Client: The target is a bacterial peroxiredoxin: MMENNKKMLVFCGSDDPSKSFPPFMLGCGAQAMDMELTLFFTLSGLNIIRRGYAERIQLPGAPKTLPEFLQIAKENGARFIACSAAFPILGIKGDDFIEGVEYGGIAEFVSLAEEADVVLTFC

The starting nanobody is: QVQLVESGGGLVQPGGRLRLSCAASGFTFSTYTMQWYRQSPGTERELVAAISSRGLYTDYGDSVKGRFTISRDNAKTTVYLEMNSLKPEDTATYYCSAVLRGRTYWGRGTQVTVSS

Predicted starting complex, target first:
């Protein structure tokens, strides 16, 4: 049983390419170093995990597409948590997300952050 | 071994009520989001409801909002779906699911049939 791996929590509040790619570049890197990764999506950052939306978020020169990064993080066991409090703001329905998305809010983020070894914020 | 076991389905008249239960084992239940999905023949599974690990946040599919209530009891490792004002279009197999670090686990499902 793998226990006590360091934990990285990443707050993803924006779908701007300069703010949506680094969470995965750093997060997938953390997974390669045996860290447990959790990504928390809110505000326009929720668009990153909406069906068909990540394909539209492009960063010229990036080594991978955002959908490829999403798949890698997911295959390596990342948690993707959607902040349900932001759904009305974006007009998002709960079934609009890619497979494997969890639901949470501020309480879940604060609890995760309290136990995280590294917390990164992209807004 | 992750196990999700649904119960409480059955035949009910339009306007009726049912309460589904999903007994979970094989993982740290209180850490993870729990969900209910449903599927009718010839359709894709659709999200019915989701509940956060602490039970503080919920979300519902548009067609069930206001009629269905998801809840959880972390001490009993059980998630519930209270279904009120049932309609024929709610007829489906209902599945409990959990997302554990990128993998979705499914129960076997329980049949709900709403018919006069």
């Amino acid at each position: 049983m793998m226990e006590n791996n360091k934990k990285m929590l990443v707050f993803c509040g924006s779908d701007d390419p300069s703010k949506s790619f680094p969470p995965f570049m750093l997060g997938c890197g953390a997974q390669a170093m045996d860290m447990e990764l959790t990504l928390f999506f809110t505000l326009s950052g929720l668009n990153i995990i909406r069906r068909g939306y990540a394909e539209r978020i492009q960063l010229p020169g990036a080594p991978k597409t955002l959908p490829e990064f999403l798949q890698i993080a997911k295959e390596n066991g990342a948690r993707f948590i959607a902040c349900s409090a932001a759904f009305p703001i974006l007009g998002i329905k709960g079934d609009d997300f890619i497979e494997g998305v969890e639901y949470g809010g501020i309480a879940e983020f604060v609890s995760l952050a309290e136990e995280a070894d590294v917390v990164l914020t992209f807004c | 071994q992750v196990q999700l076991v649904e119960s409480g389905g059955g035949l009910v008249q339009p306007g009726g009520r049912l309460r589904l239960s999903c007994a979970a084992s094989g993982f740290t239940f209180s850490t993870y989001t729990m969900q209910w999905y449903r599927q009718s023949p010839g359709t894709e599974r659709e999200l019915v409801a989701a509940i956060s690990s602490r039970g503080l946040y919920t979300d519902y599919g548009d067609s069930v909002k206001g009629r269905f209530t998801i809840s959880r009891d972390n001490a009993k490792t059980t998630v519930y779906l209270e279904m009120n004002s049932l309609k024929p279009e709610d007829t489906a197999t209902y599945y409990c699911s959990a997302v554990l670090r990128g993998r979705t686990y499914w129960g076997r499902g329980t049949q709900v049939t709403v018919s006069s």

Where does it sit?

Consultant: It is modelled against the target's strand from Glu102 to Gly104, reaching Glu36 and Arg79, loop residues around Gly94, and helical Phe87, Ala107 and Glu108. Numbering is sequential along each chain, not an antibody scheme. All structures and outcomes here are predictions, untested by experiment.

Client: What about R101N? The binder's Arg101, in CDR3, forms a salt bridge with target Glu36, hydrogen-bonds to the Gly77 backbone and lies against Arg79.

Consultant: The candidate is far inferior by the score. It has no reliable placement, plausibly because asparagine lacks arginine's reach and charge.

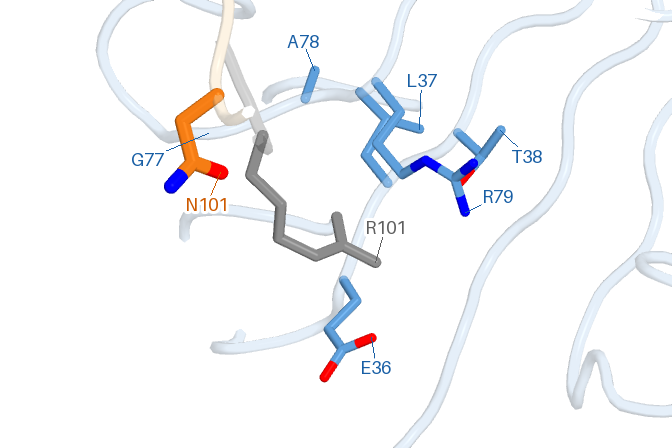
R101N near target Glu36, Gly77 and Arg79, with the old side chain gray, the new one orange and the target blue. The close-ups each come from a single predicted structure, whose polar contacts are dashed; the text goes by what most predictions agree on, which may be fewer bonds.

Client: And Y57F with V99T? In CDR2, Tyr57 covers target Gly104, Gly105, Ala107 and Glu108 and hydrogen-bonds to the Ile106 and Ala107 backbone. In CDR3, Val99 touches target Gly100 and Glu102.

Consultant: The modelled interface deteriorates sharply, leaving the pose uncertain. One edit removes a hydroxyl and the other makes a nonpolar contact polar, but their effects cannot be separated.

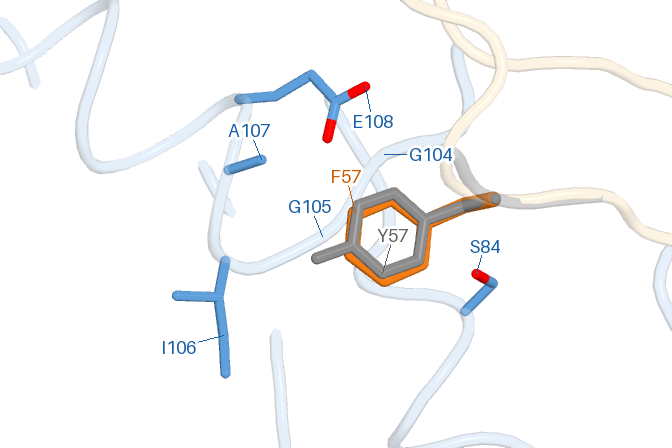
Y57F, overlaid on the earlier pose, beside target Gly104 to Glu108.

Client: What if Y57M alone replaces that ring and its backbone bonds?

Consultant: That is inferior by the score, with no dependable pose. Flexible methionine may fit this backbone-lined patch poorly.

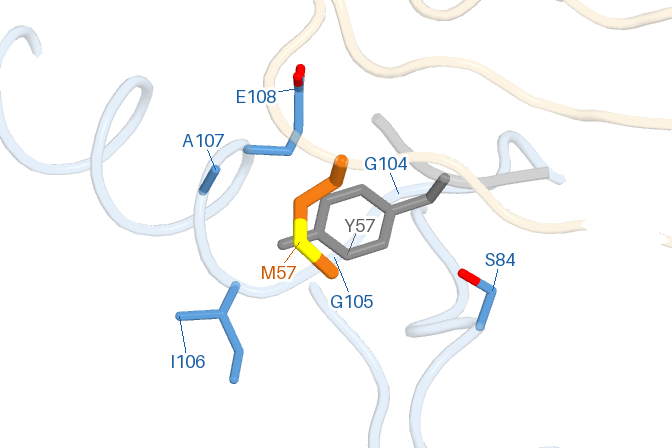
Y57M beside target Gly104 to Glu108.

Client: How about R101A, at the arginine that pairs with target Glu36?

Consultant: By the score, it is far inferior. No clear docking emerges, and a methyl group presumably cannot span the gap that arginine crosses.

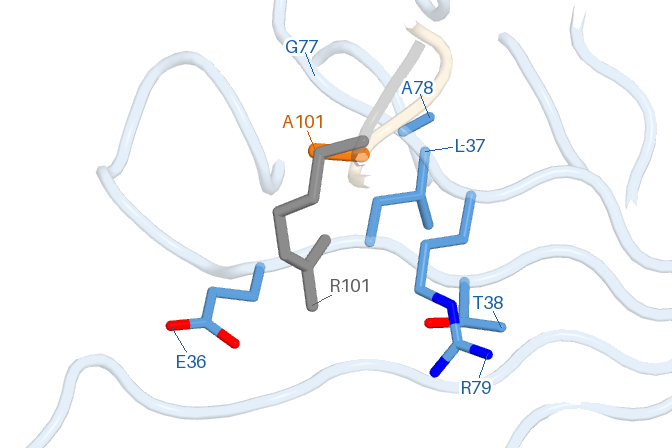
R101A near target Glu36, Gly77 and Arg79.

Client: Ser52 in CDR2 hydrogen-bonds to target Glu108. What does S52K do?

Consultant: The modelled interface deteriorates, and the placement becomes unreliable. Lysine complements glutamate in charge but is probably too long for this space.

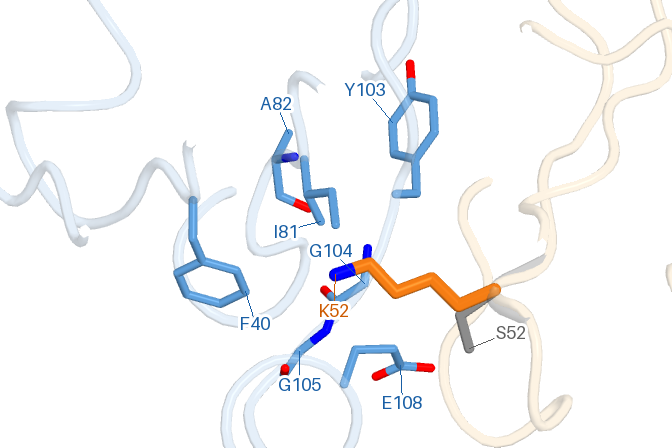
S52K, overlaid on the earlier pose, near target Tyr103, Gly104 and Glu108.

Client: And R101Y, putting a ring where arginine meets target Glu36, Gly77 and Arg79?

Consultant: It is inferior by the score, though less so than asparagine or alanine. The pose is unresolved; tyrosine may offer some bulk, but it cannot form the salt bridge.

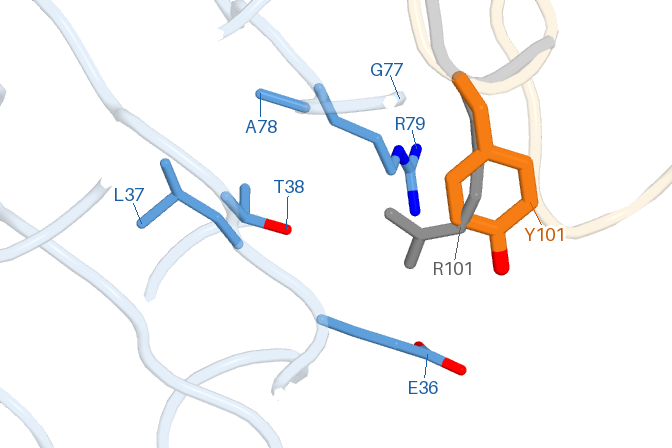
R101Y near target Glu36, Gly77 and Arg79.

Client: What of T104A? The binder's Thr104, in CDR3, only grazes target Glu99 and Gly100.

Consultant: The modelled interface deteriorates, with no trustworthy pose. Such light contacts do not explain it. The starting design remains the incumbent.

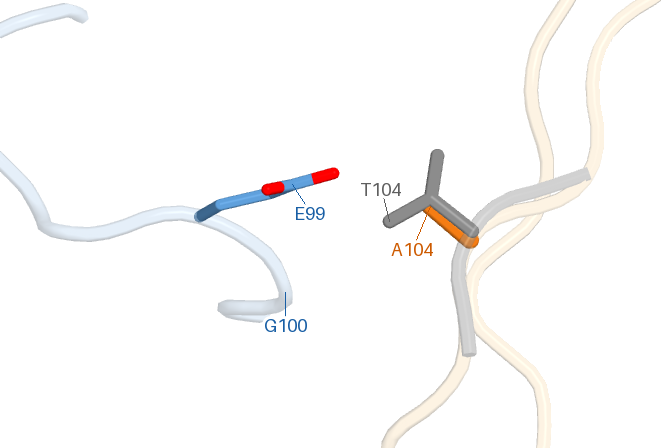
T104A, overlaid on the earlier pose, near target Glu99 and Gly100.

Client: Asp59 in CDR2 rests on target Phe87 and hydrogen-bonds to the Gly94 backbone. How does D59Y fare?

Consultant: It is far superior by the score and becomes the incumbent. Tyr59 keeps both interactions and also lies against Gly94, which the binder's Leu47 stops touching. An aromatic ring likely suits Phe87 better than a carboxylate, which is costly to shield from water.

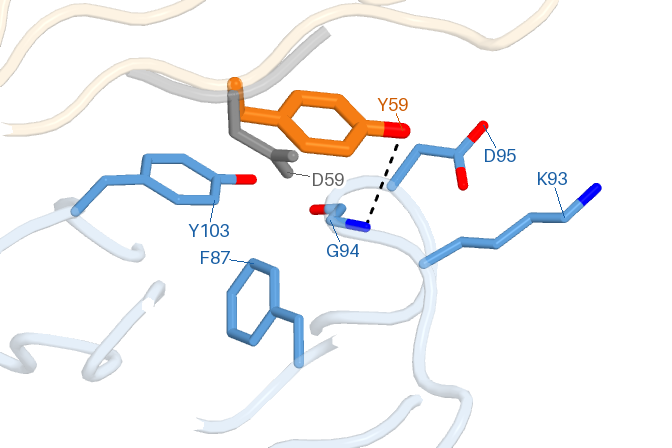
D59Y among target Phe87, Gly94 and Tyr103.

Client: And A50M? Ala50 in CDR2 sits against target Tyr103.

Consultant: This candidate is inferior by the score. Met50 still touches Tyr103, but the binder's Gln35 loses its hydrogen bond to the target's Val101 backbone. The extra bulk may nudge the surfaces apart.

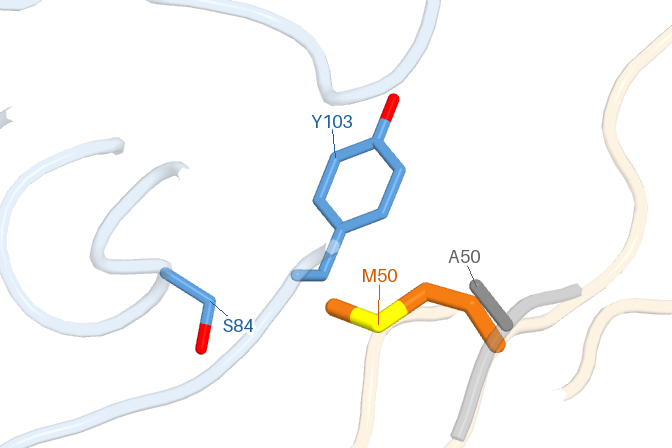
A50M near target Ser84 and Tyr103.

Client: In the incumbent, Arg54 of CDR2 hydrogen-bonds to target Ser111. What happens with R54L?

Consultant: The modelled interface improves, and the edit is carried forward. Leu54 settles against target Ala107 and Glu108, and its backbone hydrogen-bonds to Glu108. A compact nonpolar side chain probably fits this helix surface more closely.

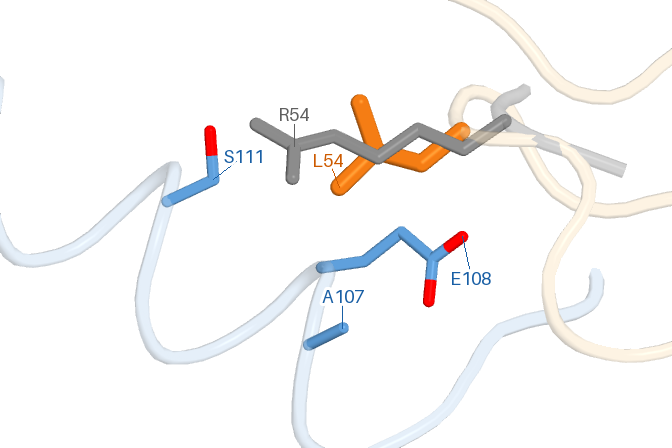
R54L beside target Ala107, Glu108 and Ser111.

Client: What about S52Y with G102A? The binder's Ser52 bonds to target Glu108, while Gly102 in CDR3 brushes target Lys74 and Ala78.

Consultant: The pair is far inferior by the score and has no reliable pose. Crowding at position 52 would agree with the lysine result, but losing glycine's flexibility could also matter.

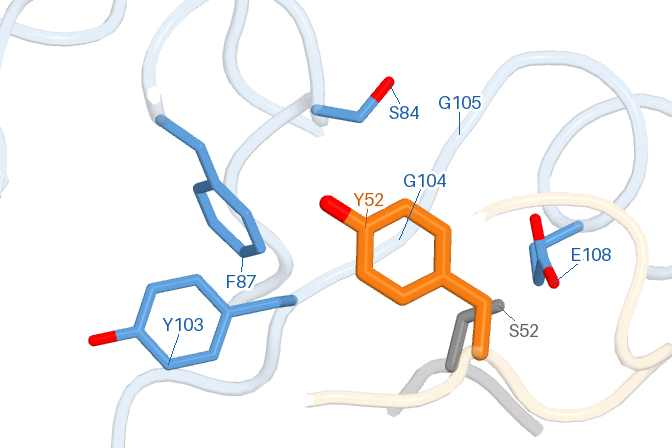
S52Y near target Tyr103, Gly104 and Glu108.

Client: And T104Q, at the threonine that skims target Glu99 and Gly100?

Consultant: The score is essentially unchanged, so the incumbent stays. Gln104 only brushes Gly100. Given the alanine result, this position may prefer a polar side chain, though the evidence is thin.

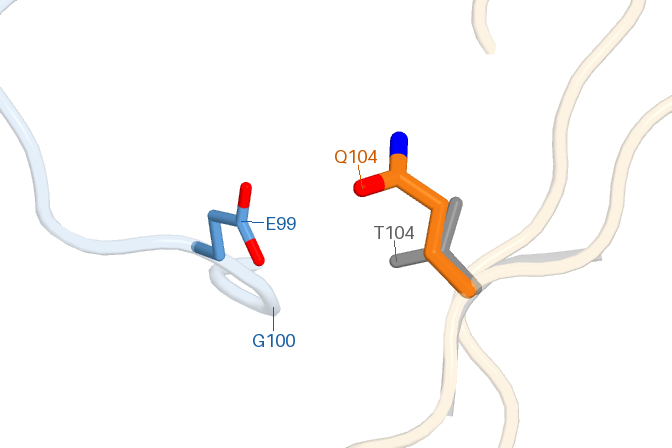
T104Q near target Glu99 and Gly100.

Client: Tyr32 in CDR1 leans on target Arg79. What does Y32N do?

Consultant: The modelled interface deteriorates. Asn32 scarcely reaches target Arg79 and Glu102, and the binder's Gln35 loses its bond to Val101. The ring likely gives arginine a broad face that asparagine cannot supply.

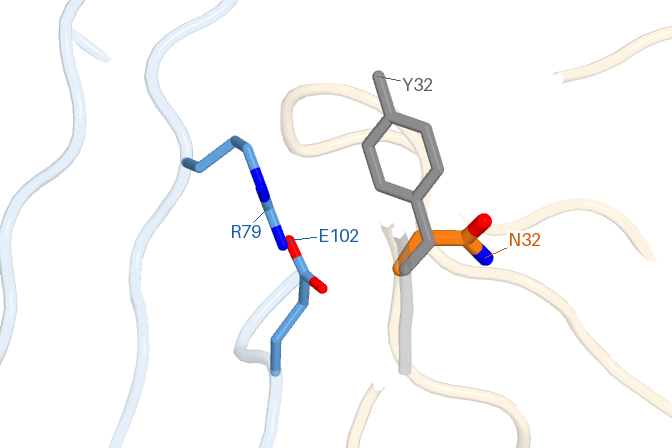
Y32N near target Arg79 and Glu102.

Client: How about T58S with R101T? In this incumbent, Thr58 of CDR2 grazes target Ser84, and Arg101 simply rests on target Gly77.

Consultant: Together they are inferior by the score. Ser58 has no steady target contact, while Thr101 still touches Gly77. Losing arginine fits the earlier pattern, but neither edit is isolated.

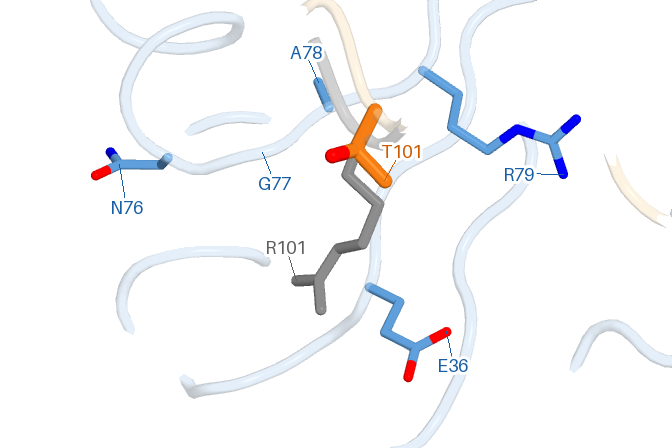
R101T near target Glu36, Gly77 and Arg79.

Client: And Y59R? The binder's Tyr59 contacts target Phe87 and Gly94, bonding to the latter's backbone.

Consultant: The modelled interface deteriorates. Arg59 keeps those contacts and adds target Tyr103, but the binder's Thr33 and Leu47 lose their packing against Tyr103, and Gln35 its bond to Val101. Arginine may disturb its neighbours, and like aspartate it puts a charge beside Phe87.

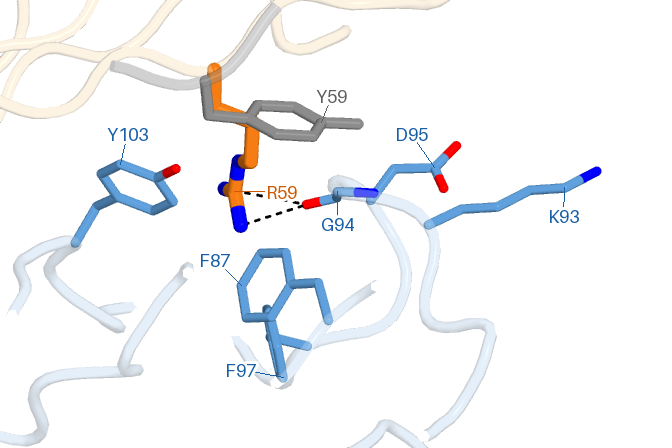
Y59R among target Phe87, Gly94 and Tyr103.

Client: What of T33S with Y57A? Thr33 in CDR1 touches and hydrogen-bonds to target Glu102 and Tyr103. The binder's Tyr57 still spans target Gly104 to Glu108 with its backbone bonds.

Consultant: The modelled interface improves greatly, and both edits join the incumbent. Ser33 keeps the bond from its own backbone to Glu102 and its hold on Tyr103, but gives up the side-chain bond and packing with Glu102. Ala57 touches only Gly104. Elsewhere in the binder, Gln35 trades its Val101 bond for contact with Tyr103, Leu47 regains Gly94, and Ser52 reaches Gly104. Smaller side chains may let the whole face settle closer, though neither edit can be credited alone.

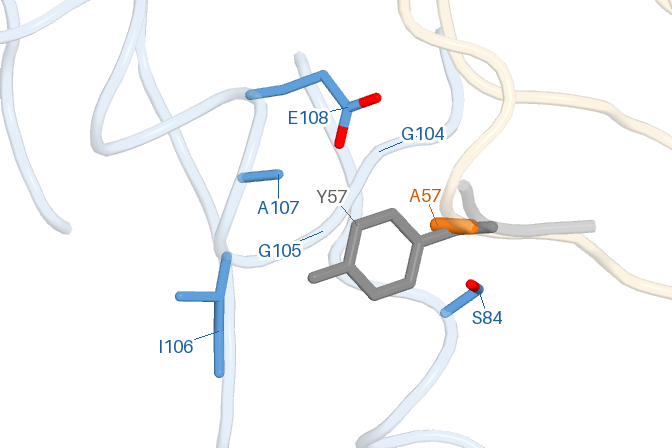
Y57A beside target Ser84 and Gly104 to Glu108.

Client: The binder's Thr58 now hydrogen-bonds through its backbone to target Ser84. What about T58M?

Consultant: The candidate is about level by the score and is not kept. Met58 retains the bond, and the binder's Arg101 gains contact with target Glu36. A backbone bond probably depends little on the side chain.

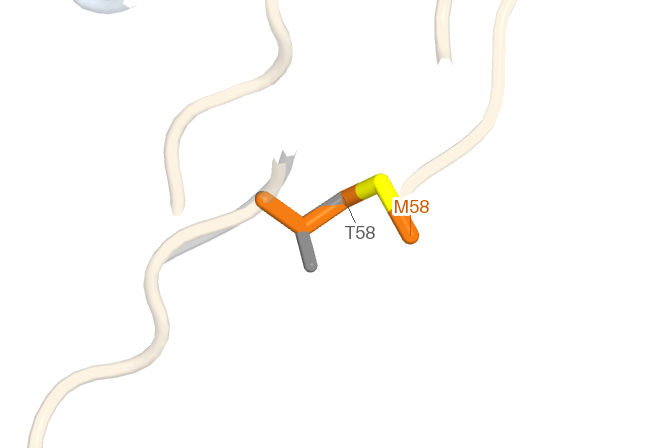
T58M, with no target residue close enough to be drawn.

Client: And L54P with G102T? The binder's Leu54 contacts target Ala107 and Glu108, with a backbone bond to the latter, and its Gly102 lightly touches target Lys74, Ala78 and Gly100.

Consultant: By the score, this is far inferior. Pro54 touches only Glu108 and loses the bond, as proline has no amide hydrogen to donate. Thr102 bonds to the target's Lys74 backbone and contacts Lys74, Phe80 and Gly100. The binder's Val99 gains target Val101, while Arg101 loses Arg79. Proline is a plausible cause, but a shifted CDR3 could contribute.

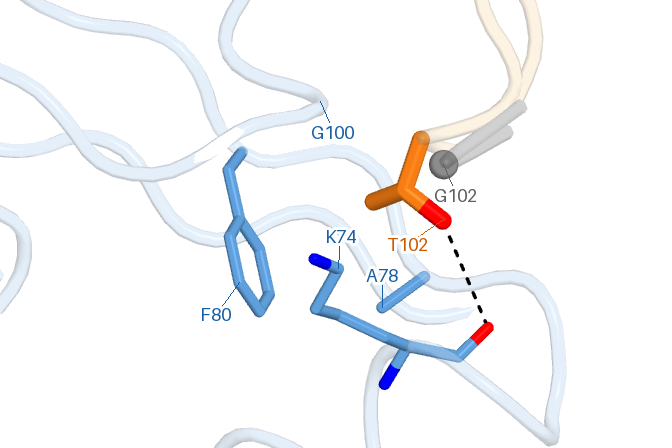
G102T among target Lys74, Ala78, Phe80 and Gly100.

Client: Which design is best overall?

Consultant: The one carrying T33S, R54L, Y57A and D59Y. It is far superior to the start by the score, with a confidently predicted interface. Its sequence is: QVQLVESGGGLVQPGGRLRLSCAASGFTFSTYSMQWYRQSPGTERELVAAISSLGLATYYGDSVKGRFTISRDNAKTTVYLEMNSLKPEDTATYYCSAVLRGRTYWGRGTQVTVSS

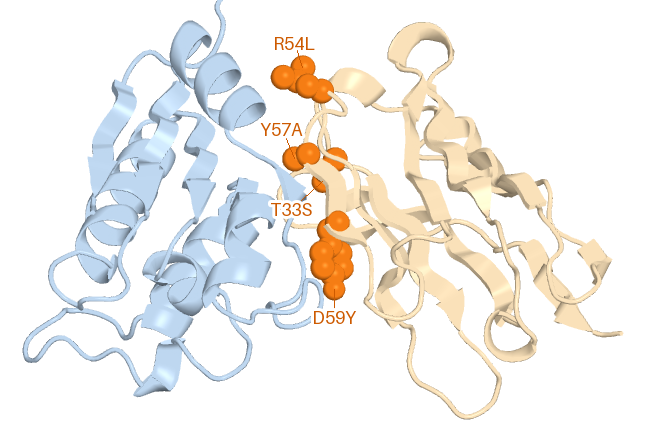
The final complex, with the target pale blue, the binder pale orange and side chains that differ from the start as orange spheres.

Client: What does this target want from a binder?

Consultant: The predictions favor small side chains at the centre. The binder's Ser33, Ala50, Ser52 and Ala57 lie along target Glu102 to Gly104, with Ser52 bonding to Glu108, although Ser33 and Ala57 are supported only as a pair. Around them, the predictions favor an aromatic ring at binder position 59 against target Phe87, and a nonpolar residue with a free backbone amide at 54 against Ala107 and Glu108.

On the other flank, they favor keeping the binder's Tyr32 against target Arg79, and the long, positive Arg101 near Glu36 and Gly77. Binder position 104 seems best kept polar, and its threonine ends up bonding to target Glu99, while position 58 tolerates methionine.

They disfavor bulk at binder positions 50 and 52, charge at 59, replacing Arg101, and possibly proline at 54 or a side chain at 102. Overall fit appears to matter more than any single hydrogen bond, since the best design gives up several that the start makes.